# Reading a minibinder's interface with a universal stress protein

The target is a universal stress protein from Acinetobacter.

Target sequence: MTYQKILVAIDDSEIAVNVIQEAAQLAKALNSEITVVEVMTLDPYLADAYLKLGQSNELIERVRSYVQENLDKAEKKFEDLGLTVGTQILEGFSIHEEIIGAAQNLGSDLIIMGSHGRTGIKKFILGSVAQKVLGESHIPVLIVR

Starting binder sequence: MTPEEFYKTLNPSDKRAFEAIMDNPGRKKLFLESVQFLIDKGKSELEAYQETLLVARIHFGLN

Backbone model:
């Protein structure tokens, strides 16, 4: 049976609503397990400067709480659609590598994500994260517009 | 210090990052609250804005 374990990658963009709706529709039809993920990045170029400046852990925790809140909202939306889902914050240097790695670690057989993310502005442009996931994934990827 | 006054101090790369933050209501709220938190901790307004922008760029991938 295919598409039993679906990884749903979201961020704080408006397309996340569409991603959740499409994922829920598919998972109901296939009786699939969903794990929702969001990546909290750590840019290696800026991280060194951040550590040297002695930045407060409080700012990092504010960002983490923001990401967690977005995952909680997504979980609530799935619940309103009749689905109980797992959620996970991913932390790493590269958004697409974290998504692909999470799919591998969880044994996912489908990745669902939006056509653009936090830096994408136009519906017509396939964002760089989506392009890289499509180019590097060993499992099917469903892109939601 | 207003967001517009801070914006004028930025190089082009930081301006693009700041615009991306301010155009997203959730990010904007997080950013401005974080700036105020640092001001309340005794940072100057400029230092608070600069440190908050660095953290936002690191964790939202705005480079």
């Amino acid at each position: 049976m295919t598409y039993q374990k679906i990884l749903v990658a979201i961020d704080d963009s408006e397309i996340a609503v569409n991603v959740i709706q499409e994922a829920a529709q598919l998972a109901k039809a296939l009786n699939s397990e969903i794990t929702v993920v969001e990546v909290m990045t750590l840019d290696p170029y800026l991280a060194d400067a951040y550590l040297k400046l002695g930045q407060s852990n409080e700012l990092i925790e504010r960002v983490r709480s923001y990401v967690q809140e977005n995952l909680d909202k997504a979980e609530k939306k799935f619940e309103d659609l009749g689905l109980t889902v797992g959620t996970q914050i991913l932390e790493g240097f590269s958004i697409h590598e974290e998504i692909i790695g999470a799919a591998q670690n969880l044994g996912s057989d489908l990745i669902i994500m939006g056509s653009h993310g936090r830096t994408g502005i136009k519906k017509f442009i396939l964002g760089s994260v989506a392009q890289k996931v499509l180019g590097e994934s060993h499992i099917p990827v469903l892109i939601v517009r | 210090m207003t967001p517009e006054e801070f914006y004028k101090t930025l190089n082009p790369s930081d301006k693009r990052a700041f615009e991306a933050i301010m155009d997203n209501p959730g990010r904007k709220k997080l950013f401005l609250e974080s700036v105020q938190f640092l001001i309340d901790k005794g940072k100057s307004e400029l230092e608070a804005y600069q440190e908050t922008l660095l953290v936002a760029r690191i964790h939202f991938g705005l480079n």

Structures and binding changes alike come from computational prediction, not from laboratory measurement.

## Along the binder's helix 4

Q: Following E51→R, how does the binder compare with the incumbent, the best design so far?

A: It is predicted to bind comparably, so the starting design remains the incumbent. The binder's E51 rests against target Q55, whereas arginine only grazes target Y50 and Q55, and some hydrophobic contacts elsewhere drop away. Since reversing the charge matters so little, this position is probably peripheral.

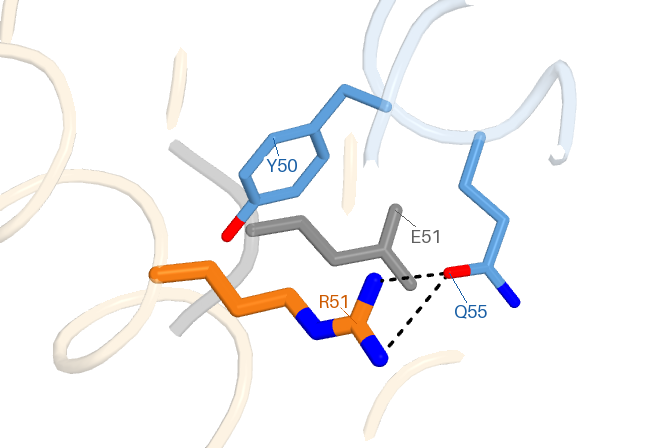
E51→R beside target Y50 and Q55, with the old side chain in gray, the new one in orange and target residues in blue. Only one of the repeated predictions is pictured each time, with dashes for its possible hydrogen bonds; some don't hold up in repeat predictions, and the text doesn't count them.

Q: Is the F60→W mutant a stronger or weaker binder than the incumbent?

A: Weaker, by prediction. The binder's F60 lies against target Y66, pairing two aromatic side chains. Tryptophan may be too bulky for that space, but the mutant cannot be placed reliably on the target, so its contacts are unknown.

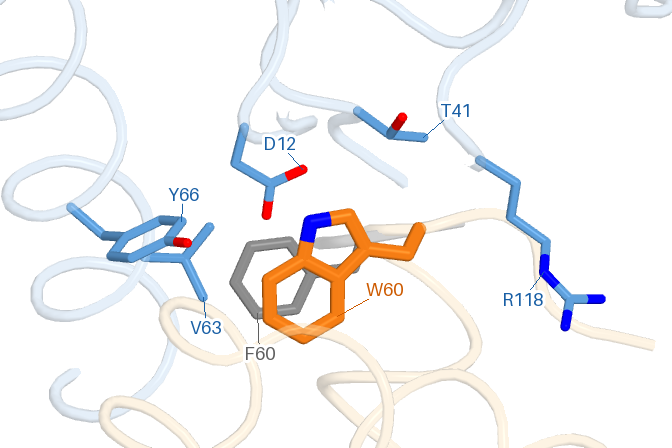
F60→W with target D12, T41, V63, Y66 and R118.

## The binder's helix 3 and its neighbours

Q: Where does R27→A belong: stronger binder, weaker binder or no change?

A: Weaker binder, by a large predicted margin. R27, on the binder's helix 3, forms a salt bridge with target D12, leans on D12 and Y66, and has a backbone hydrogen bond to Y66. Alanine has neither the charge nor the reach of arginine. That likely explains the loss, although no trustworthy pose emerges to confirm it.

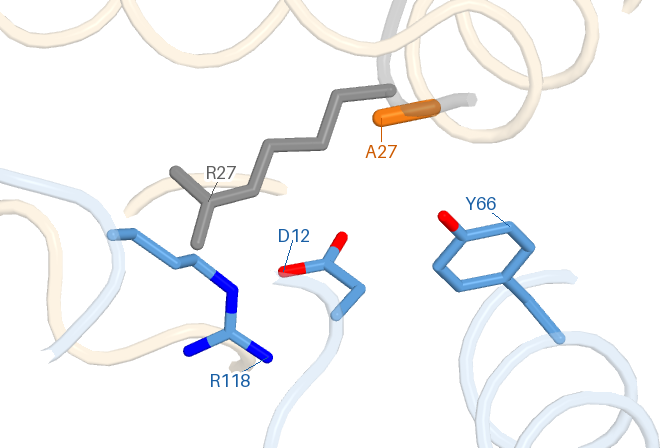
R27→A with target D12, Y66 and R118.

Q: Does R27→Y + F60→Q compromise binding relative to the incumbent?

A: Yes, predicted binding suffers. Tyrosine cannot replace the salt bridge to target D12, and glutamine removes an aromatic partner of target Y66. The mutant's placement is uncertain, and the blame cannot be divided between the mutations.

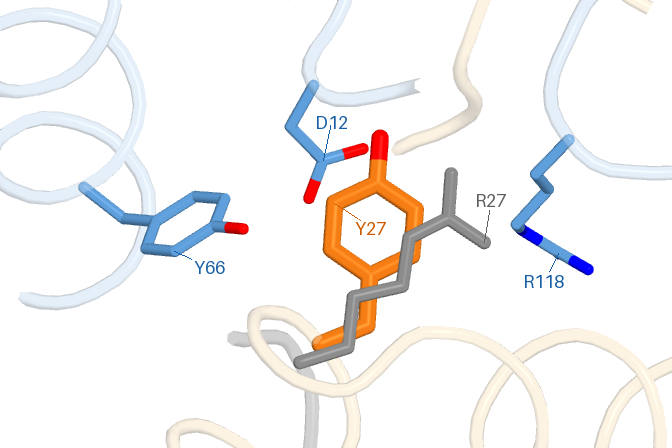
R27→Y with target D12, Y66 and R118.

Q: After S34→Q, how does binding compare with the incumbent's?

A: It is predicted to be far worse. The binder's S34, on helix 3, only brushes target L59 and R62. Perhaps the longer glutamine does not fit against that target helix, but without a dependable pose the contacts cannot explain so large a drop.

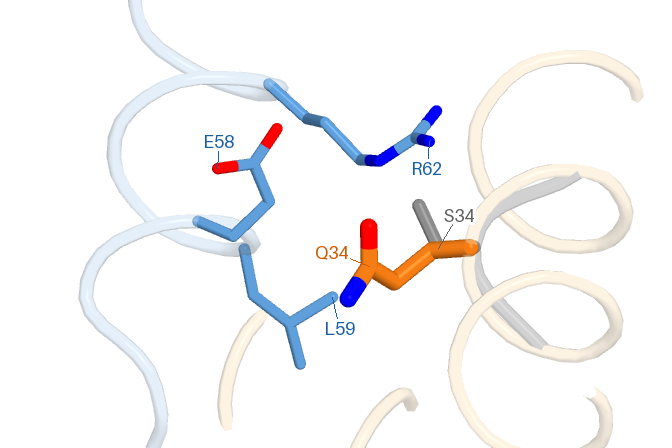
S34→Q laid onto the earlier design's pose, with target E58, L59 and R62.

Q: Does L54→K make a stronger or weaker binder than the incumbent?

A: A weaker one, as modelled. L54, on the binder's helix 4, sits against target L46 and Y50. A charged lysine plausibly suits this hydrophobic patch less well, though where the mutant docks is unclear.

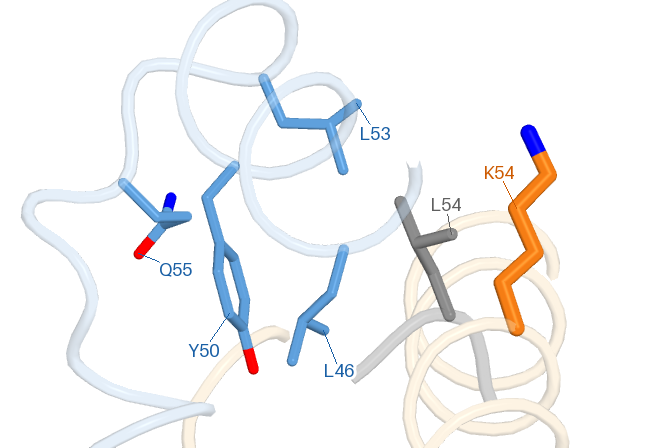
L54→K with target L46, Y50, L53 and Q55.

Q: Which bin takes N24→Y: stronger binder, weaker binder or no change?

A: Weaker binder, according to the prediction. From a binder loop, N24 hydrogen-bonds to the backbone of target D12. The much larger tyrosine probably cannot reproduce that short polar link, but there is no reliable structure to check.

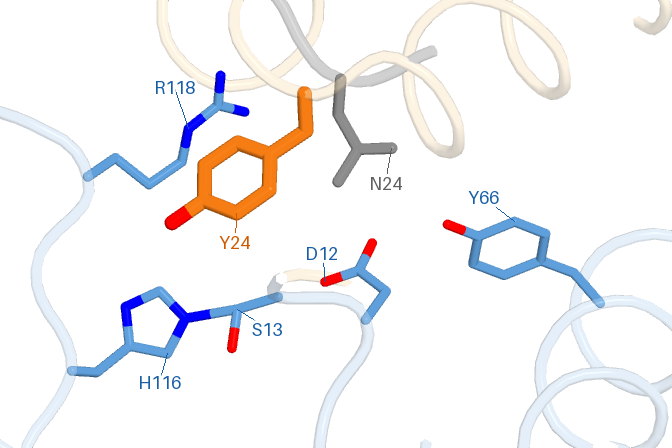
N24→Y with target D12, S13, Y66, H116 and R118.

Q: Is binding compromised by F37→L, relative to the incumbent?

A: No, it is a predicted improvement, and this mutant becomes the incumbent. On helix 3, the binder's F37 touches target E58 and R62, while leucine touches only E58. Binder E33 gains a salt bridge with target R62, although some hydrophobic contacts elsewhere disappear. Removing the ring may free that arginine to meet a charged partner.

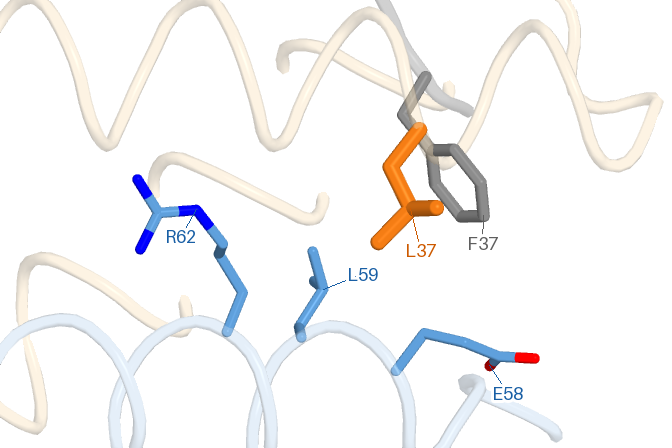
F37→L with target E58, L59 and R62.

## Around the target's loops

Q: Following I58→S, how does the binder compare with the incumbent?

A: It is predicted to bind better, so the incumbent now carries F37→L + I58→S. The binder's I58, on helix 4, leans on target L46, whereas serine hydrogen-bonds to the backbone of target D43. Binder L54 regains contact with target L46, while binder E51 leaves target Q55. A small hydroxyl group seems to suit this loop backbone better than a branched hydrocarbon.

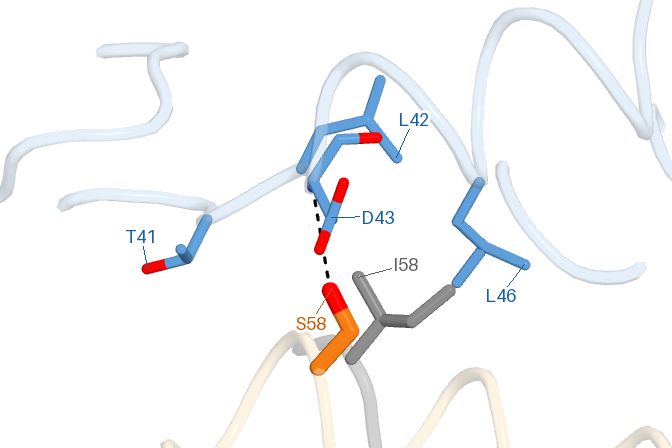
I58→S with target T41, L42, D43 and L46.

Q: Is the R27→Q mutant stronger or weaker than the incumbent?

A: Far weaker, by prediction. Glutamine hydrogen-bonds to target D12, but loses arginine's salt bridge and its packing against target D12 and R118. A neutral hydrogen bond appears to be a poor substitute for a long, charged side chain.

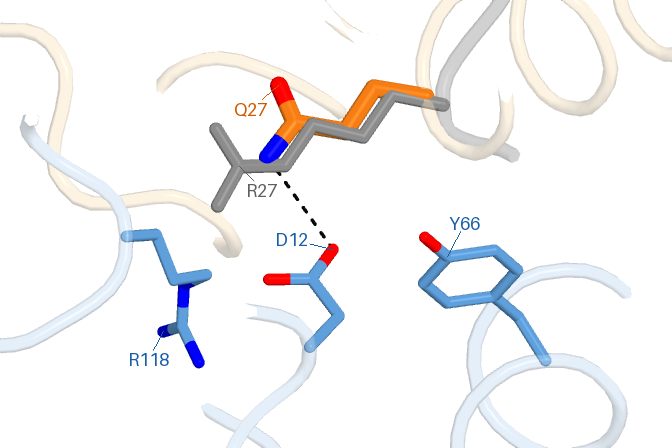
R27→Q with target D12, Y66 and R118.

Q: How would you sort G26→K: stronger binder, weaker binder or no change?

A: No change in predicted binding, so the incumbent stays. The binder's G26, on helix 3, hardly reaches target Y66. Lysine lies against that ring and hydrogen-bonds to the backbone of target D12. The added contacts bring no clear gain, perhaps because ordering a flexible side chain has its own cost.

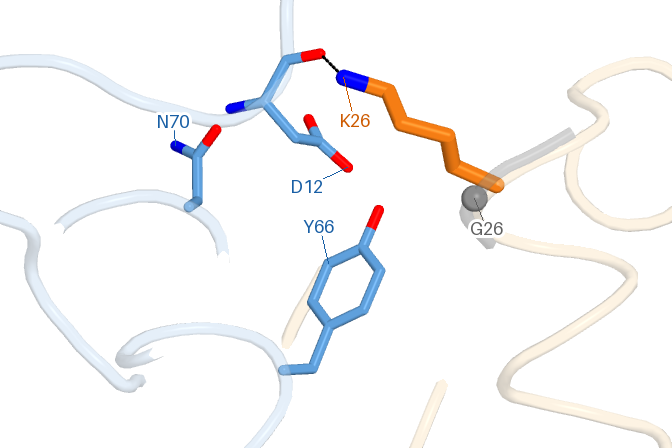
G26→K with target D12, Y66 and N70.

Q: Does R27→K + H59→T compromise binding relative to the incumbent?

A: Yes, it is computed to bind worse. Lysine keeps the salt bridge with target D12 and adds contact with target Y66, but sits near the like charge of target R118. Threonine, like the binder's H59, touches target M40 and V63 and hydrogen-bonds with T41. Other contacts are even gained, so the structure offers no clear explanation, and neither mutation can be singled out.

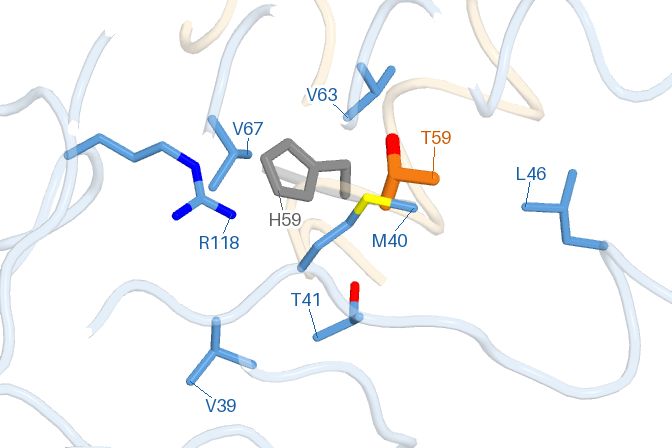
H59→T with target residues including M40, T41 and V63.

## The binder's helix 4 and its surroundings

Q: With T52→W, how does binding compare with the incumbent's?

A: It is predicted to be worse. Threonine and tryptophan both merely skim target L59, so the contacts do not explain the loss. The extra bulk buys no new packing against the target.

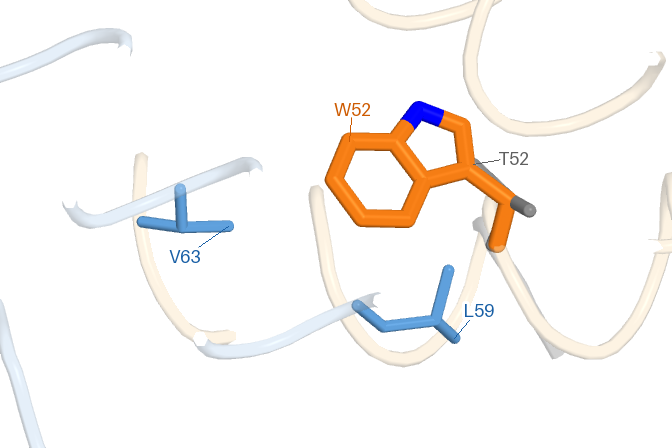
T52→W with target L59 and V63.

Q: Is S58→D a stronger or weaker binder than the incumbent?

A: Much weaker, as modelled. Aspartate keeps serine's hydrogen bond to the backbone of target D43 and adds packing against target D43 and L46. It also puts a negative charge beside that of D43. Repulsion is the likely cause, since neutral serine and isoleucine are both accommodated here.

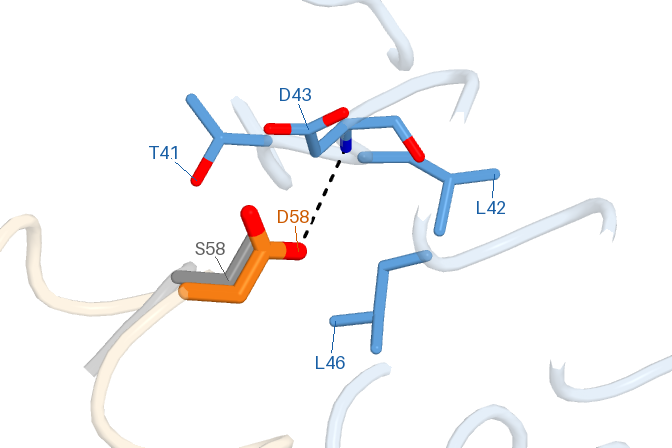
S58→D with target T41, L42, D43 and L46.

Q: Where does A56→F + H59→S fall: stronger binder, weaker binder or no change?

A: Stronger binder, by prediction, and both mutations join the incumbent. The binder's A56 has no lasting target contact, while phenylalanine reaches target V63. Serine keeps histidine's contacts with target M40 and V63 and pairs backbone to backbone with T41. Binder N24, R27 and L30 also regain contacts with target D12, Y66 and V63, respectively. Enlarging one side chain while shrinking its neighbour may seat the helix better, but neither mutation is tested alone.

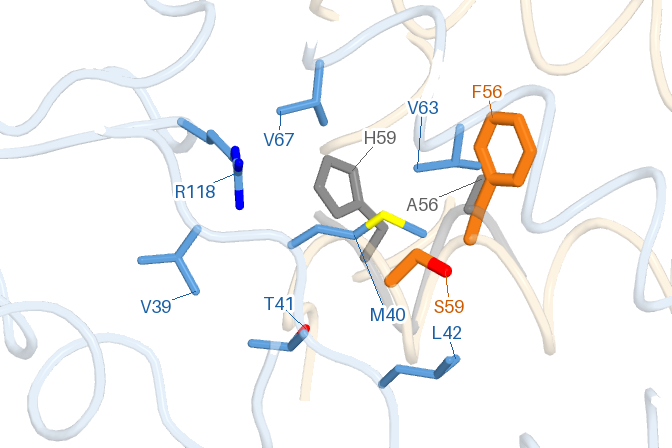
A56→F + H59→S with target residues including M40, T41 and V63.

Q: Does R27→W + G61→N compromise the incumbent's binding?

A: Yes, the predicted loss is large. Tryptophan hydrogen-bonds to target D12 and touches V63, Y66 and R118, but forms no salt bridge. The binder's loop residue G61 has a backbone hydrogen bond to target T41, whereas asparagine only grazes target I95. The binder shifts, and its N24 and S59 lose hydrogen bonds to the target backbone. Either mutation could be responsible, though the result fits the other losses of R27.

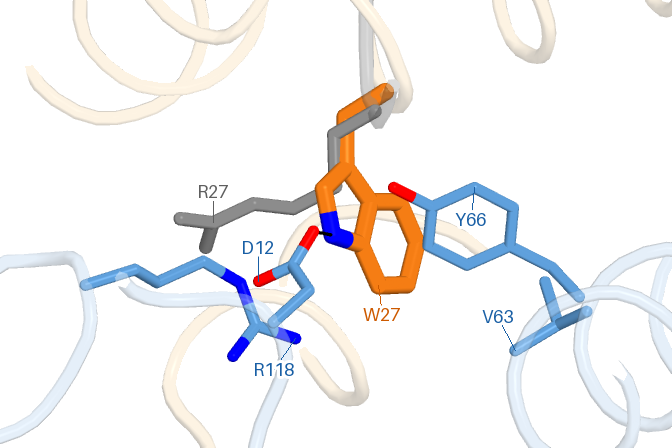
R27→W with target D12, V63, Y66 and R118.

## The binder's helices 3 and 2

Q: Following S34→D, how does the binder compare with the incumbent?

A: It is expected to bind comparably, and the mutation is not kept. In this incumbent, S34 hydrogen-bonds to target R62. Aspartate makes a salt bridge instead and rests against target L59 and R62, while binder F56 loses target V63, so gain and loss may cancel. Aspartate's shorter length and complementary charge could explain the contrast with glutamine, though that mutation is made in a different background.

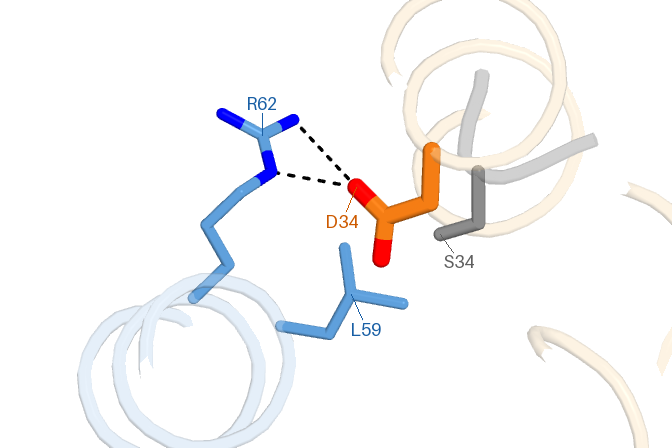
S34→D with target L59 and R62.

Q: Is the K15→R mutant a stronger or weaker binder than the incumbent?

A: Neither: it is predicted to be about on par, and the incumbent stays. At this position on the binder's helix 2, neither side chain holds a contact with the target, and the charge is unchanged.

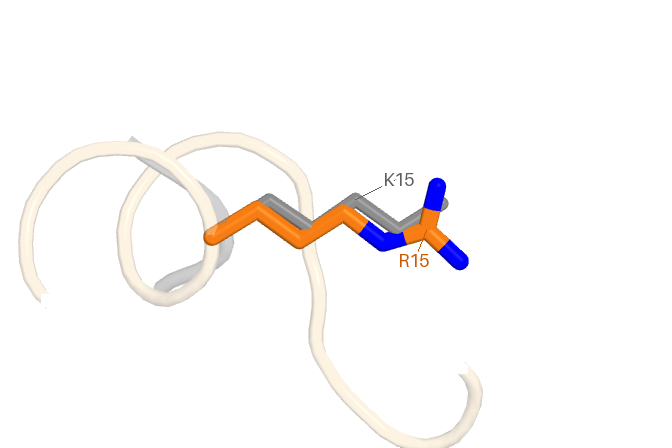
K15→R, with no target residue close enough to be drawn.

## The interface as a whole

The best design carries F37→L + A56→F + I58→S + H59→S. It is predicted to bind far better than the start, and its interface is modelled with confidence.

Final binder sequence: MTPEEFYKTLNPSDKRAFEAIMDNPGRKKLFLESVQLLIDKGKSELEAYQETLLVFRSSFGLN

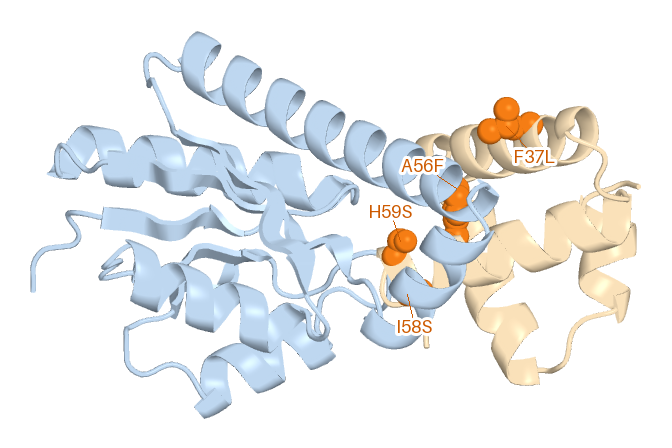
The whole final complex, with the target in pale blue, the binder in pale orange and side chains that differ from the start as orange spheres.

The predictions most consistently favor arginine at binder position 27, where it pairs with target D12 and lies against Y66 and R118. Every mutant that replaces it fares worse. Nearby, they favor the binder's compact, polar N24 against the backbone of target D12.

Along the target's helices, they favor hydrophobic side chains: binder L54 and V55 on target Y50, binder L38 on target L59, and binder L30, F56 and F60 around target V63 and Y66. Leucine is preferred to phenylalanine at binder position 37, flanked by salt bridges from binder E33 and K41 to target R62 and E58.

At the target loop from T41 to D43, they favor small residues that form hydrogen bonds involving backbone: binder S58, S59 and G61, with the benefit of S59 seen only alongside F56.

On the binder, the predictions argue against negative charge at 58, lysine at 54, glutamine at 34, tyrosine at 24 and tryptophan at 52 or 60. The mutations tried at 15, 26 and 51 make little difference.